The target is a gamma-glutamylcyclotransferase family protein from Bacillota.

Target sequence: MKEKIFVYGTLRKGMYNHELYLKDKNSFIGTGFVKGKLMTLKNKSYPALLLEGNDLILGEIHEVDNSIVDQLDELESYFGENNIDNEYNKIVCDIFDEDGQVIDQIPVYVYNIYNSANVKLLDAVIISGDFVKYSQNI

Starting nanobody binder, numbered sequentially like the target: EVQLQASGGGLVQPGGSLRLSCAASGITFSDYATSWYRQAPGKQREVVATILPSGSTIYQDSVEGRFTISRDMAKNTVYLQMNSLKPEDTAVYFCNAREQRSLEDSYWGQGTQVTVSS

Predicted structure:
Amino acid sequence: MKEKIFVYGTLRKGMYNHELYLKDKNSFIGTGFVKGKLMTLKNKSYPALLLEGNDLILGEIHEVDNSIVDQLDELESYFGENNIDNEYNKIVCDIFDEDGQVIDQIPVYVYNIYNSANVKLLDAVIISGDFVKYSQNI
Amino acid sequence: EVQLQASGGGLVQPGGSLRLSCAASGITFSDYATSWYRQAPGKQREVVATILPSGSTIYQDSVEGRFTISRDMAKNTVYLQMNSLKPEDTAVYFCNAREQRSLEDSYWGQGTQVTVSS
Repeated sequence: MKEKIFVYGTLRKGMYNHELYLKDKNSFIGTGFVKGKLMTLKNKSYPALLLEGNDLILGEIHEVDNSIVDQLDELESYFGENNIDNEYNKIVCDIFDEDGQVIDQIPVYVYNIYNSANVKLLDAVIISGDFVKYSQNI
Repeated sequence: EVQLQASGGGLVQPGGSLRLSCAASGITFSDYATSWYRQAPGKQREVVATILPSGSTIYQDSVEGRFTISRDMAKNTVYLQMNSLKPEDTAVYFCNAREQRSLEDSYWGQGTQVTVSS
């Protein structure tokens, strides 16, 4: 059984967690955007997506088996729907193309801003909305 | 101080088997994603197997069905059982432990050489 997931951070091609979790286990469908705000986290190597704002956040659509989704949930500290202890919530978001058209509705790991410890870690805005490009320039 | 000590490499004929060990001090493997990487001469280091804190495992396609990653929590040790070895498995093998939430908790062991004779 296969599922689509939209990834914008360390699971993108060229990033560390892509090699660990996705490489050779995925079908790459294409790129797209989610609307929101992409931020760094204090002393973390991975970003946070917030659904506030209207920045276009570049990401990738991958299709994977359900067993991979379970491993991604573990990576993202997603323990289930409506859990305050989640680091990231898994939320179905509109995915946009370059022309602003919605091309799919796909689960995305969105930073859990309802956890106050999480909010305290928010750092700087990644203005480009492109985590891979950001990571290459630091 | 955290230390990872990899051992168990050696020279083996094609079709043979080896078991690598990675013993840790200063951390408990149950809190870490633990991986075996390998690096062949002139190639980049690549991950071959990972065991997650949950016990779930991930394998590179080229080794799946031949290699098995496991851990012994009482000995705080992670193993890589390598069966049906091929000349292309020849490499230096490294263990790595990473807490996925912090760069400061990524640790590497010294390498151990595996040579599969041609």

All structures and binding effects here are computed rather than measured, and may be mistaken.

Q: The binder's Tyr59 backbone hydrogen-bonds to target Lys25. In CDR3, Gln100 bonds to target Tyr21 and rests on Leu75, while Arg101 lies against Tyr46. What does Tyr59→Gln/Gln100→Met/Arg101→Tyr do?

A: It is predicted to diminish binding sharply, so the starting design remains the parent, the best so far. No reliable pose emerges. Methionine cannot replace glutamine's hydrogen bond and tyrosine removes a positive charge; either could matter.

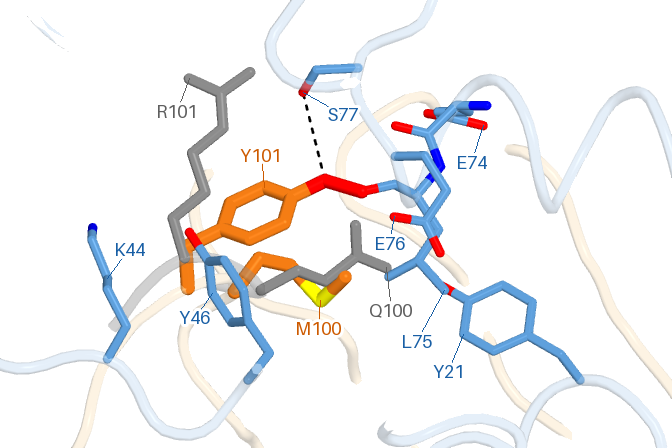
Arg101→Tyr and Gln100→Met near target Tyr21, Tyr46 and Leu75, with old side chains gray, new ones orange and target residues blue. These views use one predicted model apiece and draw its polar contacts as dashes; only those that persist from model to model count as bonds in the text.

Q: In the binder's CDR2, Leu52 touches target Tyr21, Gln71 and Glu74, Ser54 bonds to Glu74, and Ile58 touches Tyr21, Lys25 and Gln71. How does Leu52→Val/Ser54→Arg/Ile58→Met/Gln100→Arg fare?

A: Predicted binding diminishes greatly, and the parent stays. The binder finds no convincing placement, perhaps because valine has less reach and the arginines need more room.

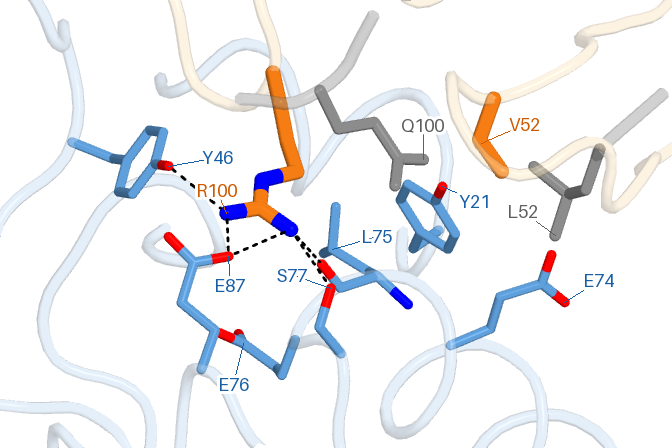
Gln100→Arg and Leu52→Val beside target Tyr21, Glu74 and Leu75.

Q: The binder's Ala33, in CDR1, makes no lasting contact, and Gln100 still meets target Tyr21 and Leu75. What about Ala33→Val/Gln100→Asn?

A: The pair is predicted to boost binding strongly and becomes the parent. Val33 grazes target Leu20 and Tyr21. Asn100 trades the Tyr21 bond for bonds to the target backbone at Glu74 and Leu75, which the shorter amide may fit better. The binder's Arg98 and Glu104 also gain bonds to target Asn17 and Ser45, respectively.

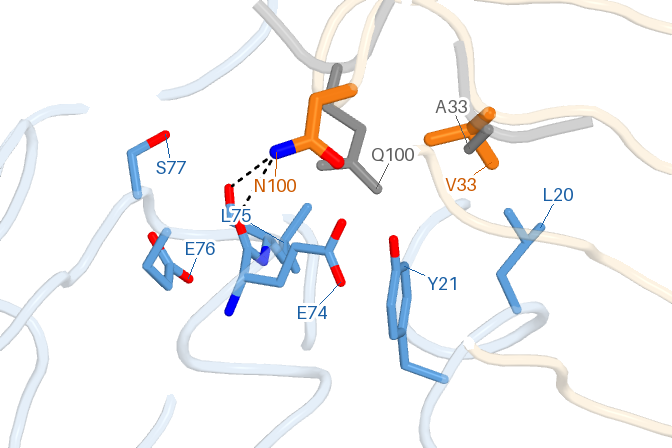
Gln100→Asn and Ala33→Val near target Leu20, Tyr21, Glu74 and Leu75.

Q: The binder's Arg98 lies on target Tyr16 and bonds to Asn17, Asn100 holds the target backbone, and Ser106 has no partner. What follows from Arg98→Phe/Asn100→Gln/Ser106→Asn?

A: A steep drop in binding is predicted, and the design is dropped. Phe98 keeps only the Tyr16 contact, Gln100 bonds to target Asn17 and Tyr21 instead of the backbone, and Asn106 stays free. The binder's Arg101 and Glu104 lose contacts too, suggesting that CDR3 sits less well.

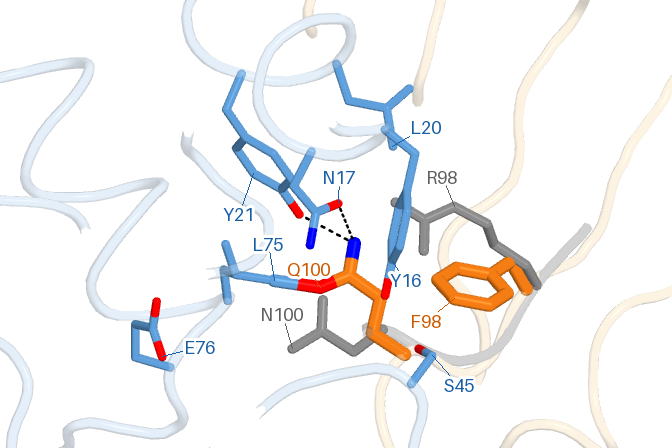
Asn100→Gln and Arg98→Phe near target Tyr16, Asn17, Tyr21 and Leu75.

Q: Near the binder's Leu52, Thr50 brushes target Leu20 and Pro53 brushes Glu74. In CDR3, Ser102 skims target Tyr16 and Ser45. How does Thr50→Tyr/Leu52→Ala/Pro53→Thr/Ser102→Trp compare?

A: It is expected to diminish binding severely and is set aside. With no dependable pose, one can only suspect that alanine leaves a hollow while the new rings crowd the interface.

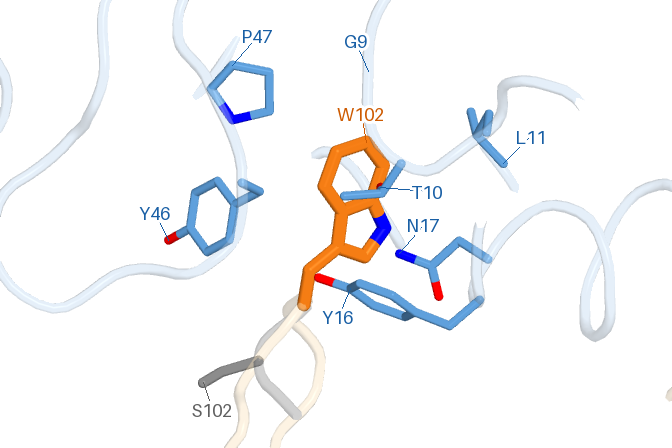
Ser102→Trp overlaid on the parent's pose, near target Thr10, Tyr16 and Tyr46.

Q: The binder's Arg101 now lies against target Tyr46, Leu75 and Tyr88 and forms salt bridges with Glu76 and Glu87, while Glu104 bonds to Ser45. With Leu52 and Ser102 placed as before, what does Leu52→Ile/Arg101→Gln/Ser102→Met/Glu104→Leu do?

A: The parent stays, as these mutations are predicted to diminish binding heavily. The pose becomes uncertain. Neutral glutamine cannot form salt bridges, a plausible cause among several.

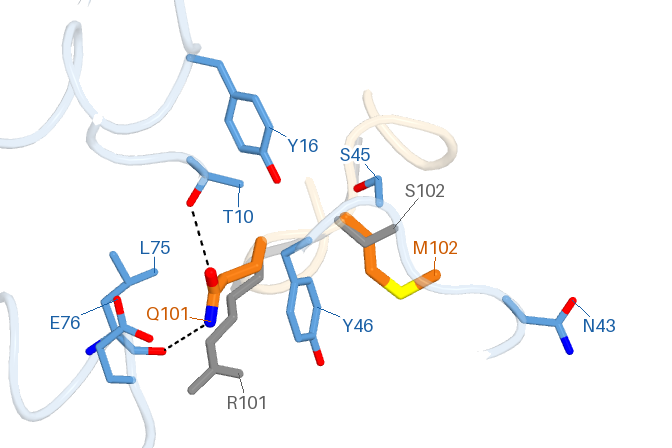
Arg101→Gln and Ser102→Met near target Ser45, Tyr46 and Glu76.

Q: The binder's Pro53 and Ser102 touch only lightly, Arg101 pairs with the target's glutamates, and Leu103 rests on target Tyr16 with a backbone bond to Ser45. What comes of Pro53→Arg/Arg101→Lys/Ser102→Asn/Leu103→Ile?

A: This design is predicted to boost binding and takes over as parent. Arg53 gains a backbone bond to target Glu74, Lys101 keeps the packing and the Glu76 bridge, and Ile103 preserves leucine's contacts. Asn102 bonds to target Asn43 and Ser45 and lies against Lys44 and Tyr46. Its amide seems suited to this loop's exposed backbone, perhaps outweighing bonds lost by the binder's Asn100, Lys101 and Glu104.

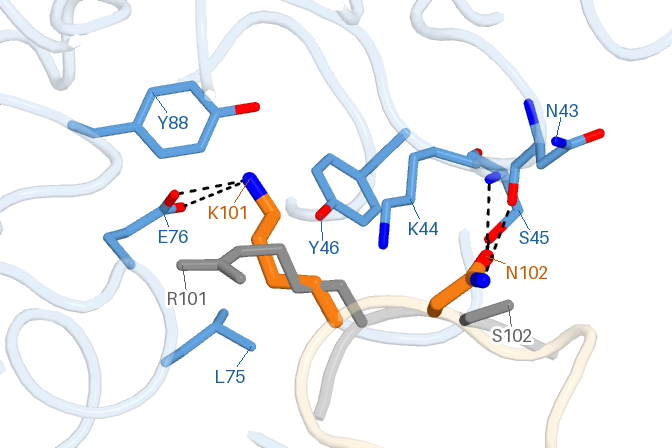
Arg101→Lys and Ser102→Asn beside target Asn43, Ser45, Tyr46 and Glu76.

Q: The binder's Arg53 holds target Glu74 through its backbone, and Arg98 meets Tyr16 and Asn17. What is the effect of Arg53→Tyr/Arg98→His?

A: Modelled binding diminishes, so neither mutation is kept. Tyr53 retains the backbone bond, but His98 merely grazes target Leu20, and the binder's Asn102 slips from target Asn43 and Lys44. Losing the cover over Tyr16 may be part of the cost.

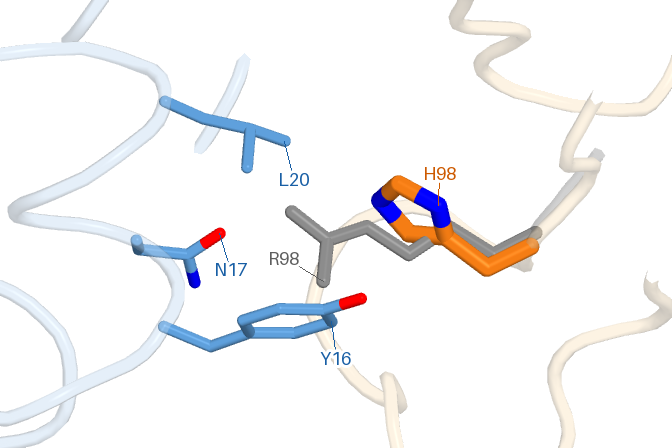
Arg98→His near target Tyr16, Asn17 and Leu20.

Q: The binder's Ser54 bonds to target Glu74, Ile58 touches Tyr21, Lys25 and Gln71, and Glu104 rests on Ser45. How does Ser54→Trp/Ile58→Leu/Glu104→Phe fare?

A: A large loss of binding is predicted, leaving the parent in place. Trp54 reaches target Phe79, Phe104 spreads over Asn43, Lys44 and Ser45, and Leu58 keeps the same partners. However, the serine's side-chain bond to Glu74 disappears, as does the bond from binder Ser56 to target Gln71. Extra bulk apparently does not repay these losses.

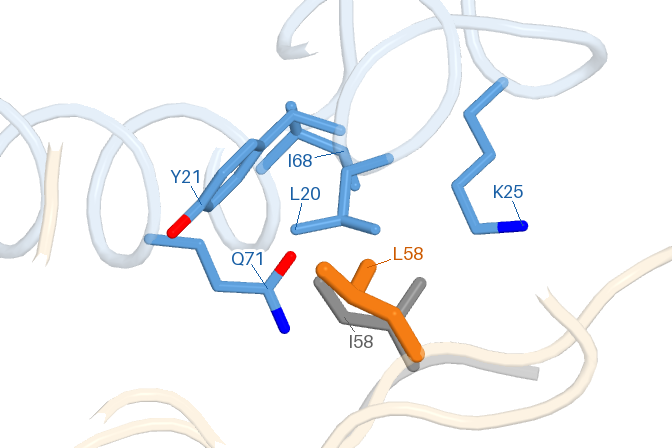
Ile58→Leu beside target Tyr21, Lys25 and Gln71.

Q: The binder's Leu52 sits against target Tyr21, Gln71 and Glu74, while Arg98 and Ile103 share Tyr16. What about Leu52→Asp/Arg98→Ser/Ile103→Leu?

A: It is predicted to diminish binding drastically and goes no further. No trustworthy pose forms. Aspartate may be repelled by target Glu74, and serine is probably too short to cover Tyr16.

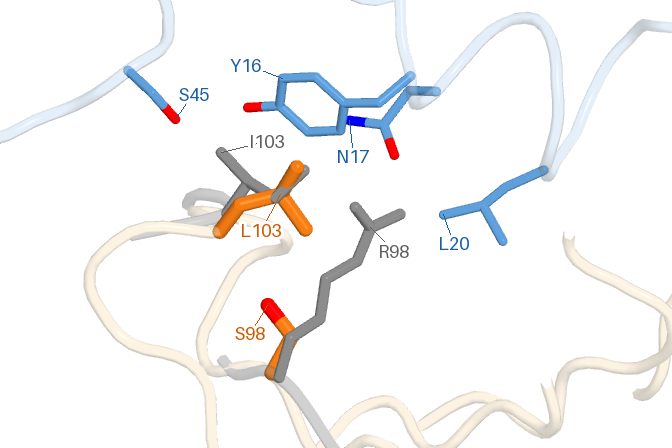
Ile103→Leu and Arg98→Ser near target Tyr16, Asn17 and Ser45.

Q: The binder's Arg98 contacts target Tyr16 and Asn17, Glu104 contacts Ser45, and Ser106 is free. What does Arg98→Met/Glu104→Ile/Ser106→Gln do?

A: The prediction is a boost in binding, making this the new parent. Met98 stays on target Tyr16 without the Asn17 bond, Ile104 rests on Lys44 as well as Ser45, and Gln106 has no partner. Replacing charges at the interface with moderately sized nonpolar groups may lower the cost of shedding water, though no mutation is tested alone.

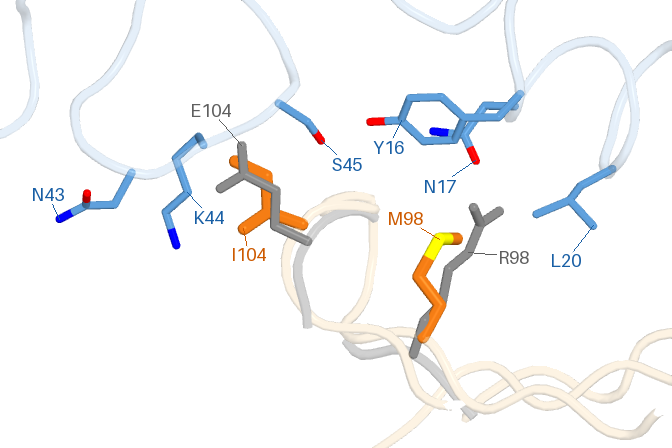
Arg98→Met and Glu104→Ile near target Tyr16, Lys44 and Ser45.

Q: The binder's Ser35 skims target Leu20, Tyr59 bonds through its backbone to Lys25, and Glu99 has no steady partner. What follows from Ser35→Thr/Tyr59→Phe/Glu99→Gly?

A: Predicted binding is essentially unchanged, and the parent is retained. Thr35 sits more firmly on target Leu20, and Gly99 stays out of contact. Phe59 keeps the backbone bond, which needs no side-chain hydroxyl.

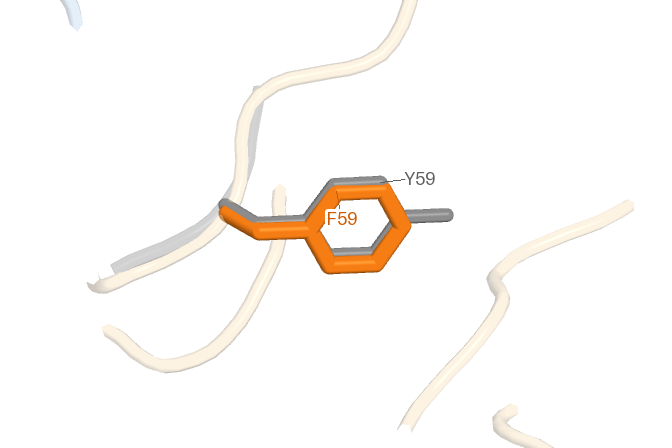
Tyr59→Phe, with no target residue close enough to be drawn.

Q: The binder's Ser56 and Ile58 both meet target Gln71, Lys101 pairs with Glu76, and Ile104 rests on Lys44 and Ser45. How does Ser56→Tyr/Ile58→Leu/Lys101→Ser/Ile104→Gly compare?

A: Binding is predicted to diminish steeply, so the design is discarded. It has no settled pose. Serine and glycine likely strip CDR3 of a salt bridge and much of its packing.

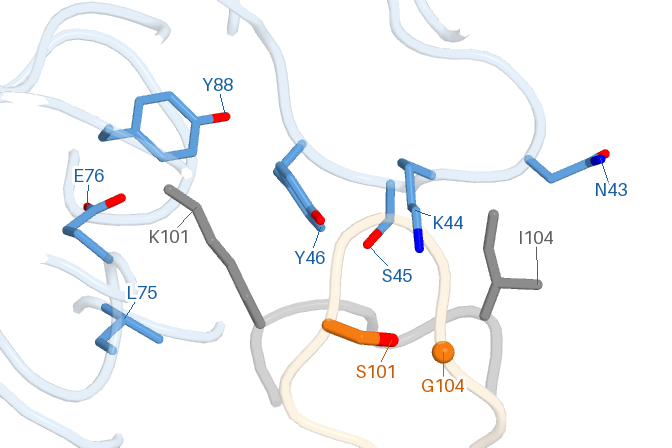
Lys101→Ser and Ile104→Gly overlaid on the parent's pose, near target Lys44, Tyr46 and Glu76.

Q: The binder's Thr57 backbone bonds to target Gln71, Asn100 bonds to the Leu75 backbone, Ile104 lies on Lys44 and Ser45, and Glu99 is free. What comes of Thr57→His/Glu99→Asp/Asn100→Leu/Ile104→Asn?

A: The parent stands, with this design predicted to diminish binding greatly. Its placement is unreliable. Leucine resembles asparagine in shape but has no hydrogen-bonding side chain, which may contribute.

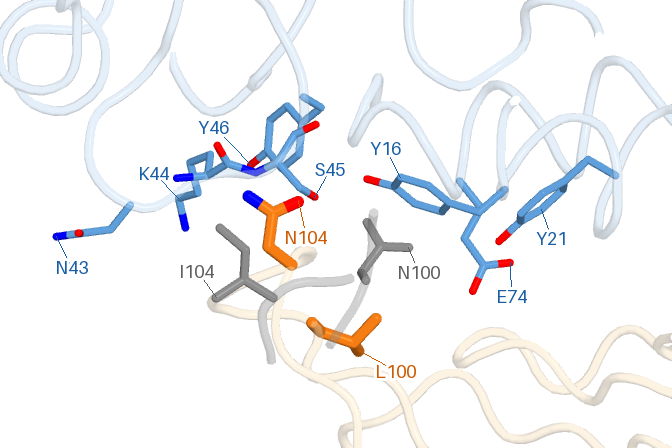
Asn100→Leu and Ile104→Asn overlaid on the parent's pose, near target Tyr21, Lys44 and Ser45.

Q: The binder's Val33 and Leu52 both touch target Tyr21, Ser56 bonds to Gln71, and Ile103 lies on Tyr16. What about Val33→Ile/Leu52→Phe/Ser56→Leu/Ile103→Leu?

A: This set is predicted to diminish binding markedly and is not kept. No clear pose results. Larger side chains may overfill the space around target Tyr21 and Gln71, and Leu56 lacks serine's hydroxyl.

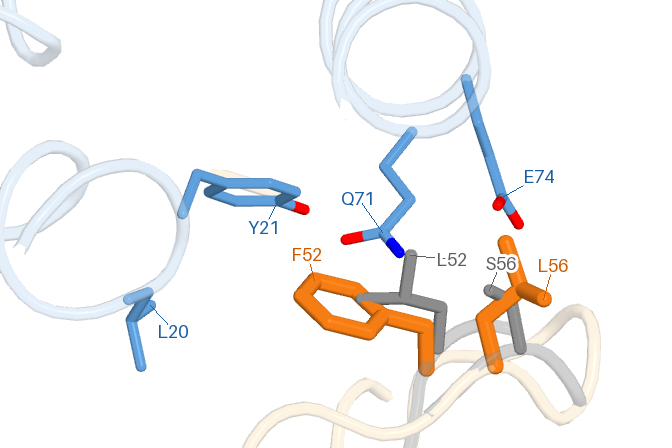
Leu52→Phe and Ser56→Leu near target Tyr21, Gln71 and Glu74.

Q: The binder's Arg53 bonds to target Glu74, Ile103 meets Tyr16 and Ser45, and Ile104 meets Lys44 and Ser45. How does Arg53→Tyr/Ile103→Leu/Ile104→Val fare?

A: It is expected to diminish binding, and the parent continues. Tyr53 and Leu103 keep their predecessors' contacts and add some packing, but Val104 only brushes target Asn43 and Ser45. The shorter side chain, or the loss of positive charge near Glu74, could be responsible.

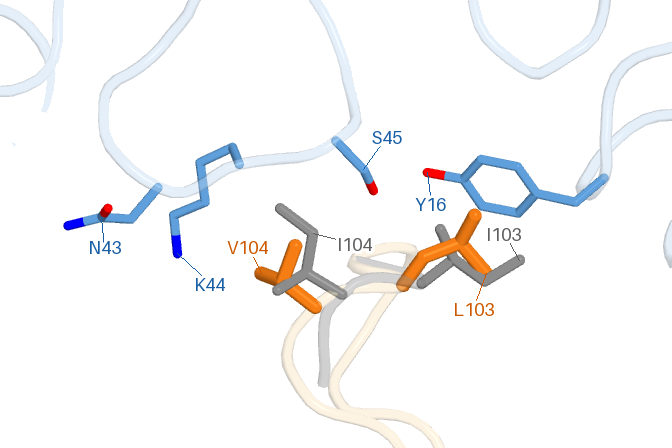
Ile103→Leu and Ile104→Val near target Tyr16, Lys44 and Ser45.

Q: The binder's Leu52 touches target Tyr21, Gln71 and Glu74, and Ile103 touches Tyr16 and Ser45. What does Leu52→Tyr/Ile103→Phe do?

A: Computed binding diminishes sharply, and both mutations are dropped. No credible pose is found, suggesting that at least one site lacks room for a ring.

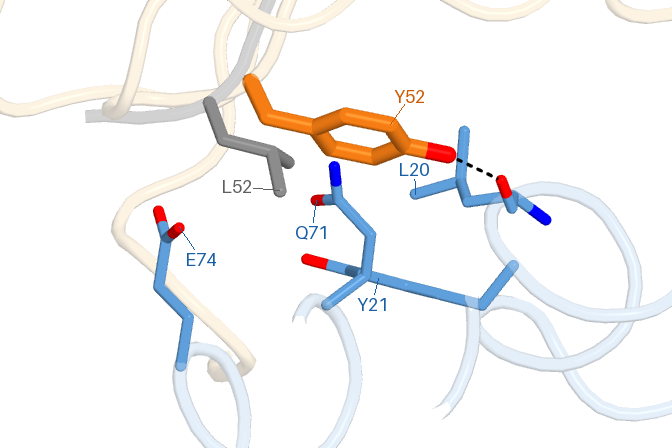
Leu52→Tyr beside target Leu20, Tyr21, Gln71 and Glu74.

Q: The binder's Thr57 bonds to target Gln71, Asn100 holds Leu75, and Glu99 has no partner. What follows from Thr57→Pro/Glu99→Arg/Asn100→Gly?

A: It is predicted to diminish binding, so the parent stays. Pro57 keeps the backbone bond and Arg99 finds no partner. Gly100 loses contact and neighboring Lys101 leaves target Tyr88, suggesting that asparagine helps seat CDR3.

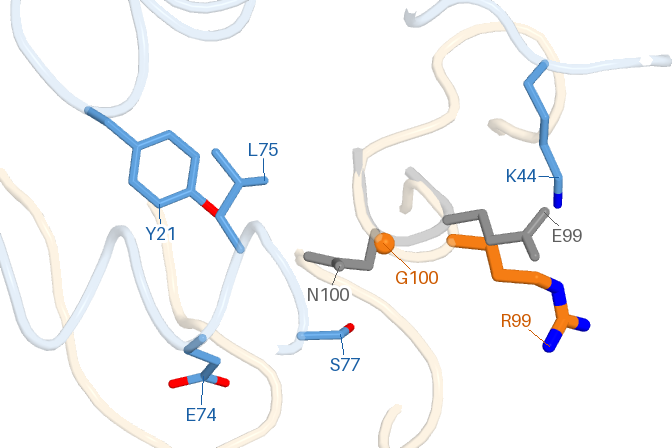
Asn100→Gly and Glu99→Arg near target Tyr21, Glu74 and Leu75.

The best design overall carries Ala33→Val/Pro53→Arg/Arg98→Met/Gln100→Asn/Arg101→Lys/Ser102→Asn/Leu103→Ile/Glu104→Ile/Ser106→Gln. It has a confidently modelled interface and is predicted to boost binding greatly over the start.

Final sequence: EVQLQASGGGLVQPGGSLRLSCAASGITFSDYVTSWYRQAPGKQREVVATILRSGSTIYQDSVEGRFTISRDMAKNTVYLQMNSLKPEDTAVYFCNAMENKNIIDQYWGQGTQVTVSS

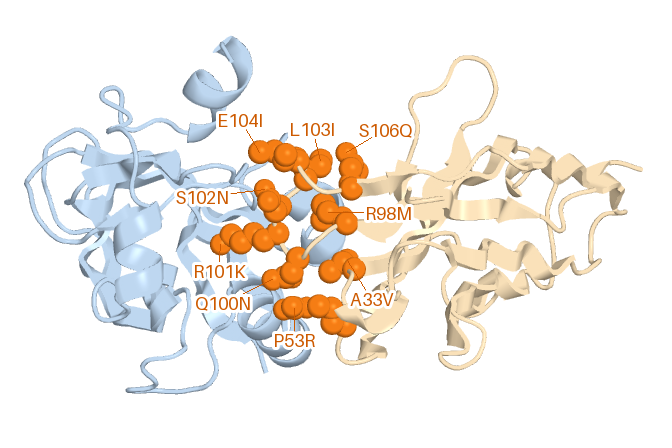
The whole final complex, with the target pale blue, the binder pale orange and side chains that differ from the start as orange spheres.

In CDR2, the predictions favor Leu52 and Ile58 against target Tyr21 and Gln71, with small, polar Ser54 and Ser56 bonding to target Glu74 and Gln71. Binder positions 53, 57 and 59 bond through their backbones. In the framework, Val47 covers target Leu20 and Asp61 pairs with target Lys25.

In CDR3, they favor short amides at 100 and 102 for the target's exposed backbone, and a long, positive side chain at 101 to lie along target Tyr46 and Tyr88 and pair with Glu76. Nonpolar, nonaromatic Met98, Ile103 and Ile104 suit target Tyr16, Lys44 and Ser45.

The predictions argue against replacing the binder's Leu52, removing the charge at 101, enlarging Ser54 or Ser56, or placing rings at 53, 98 and 102 through 104. Because mutations always come in groups, each of these preferences is an inference from combined results.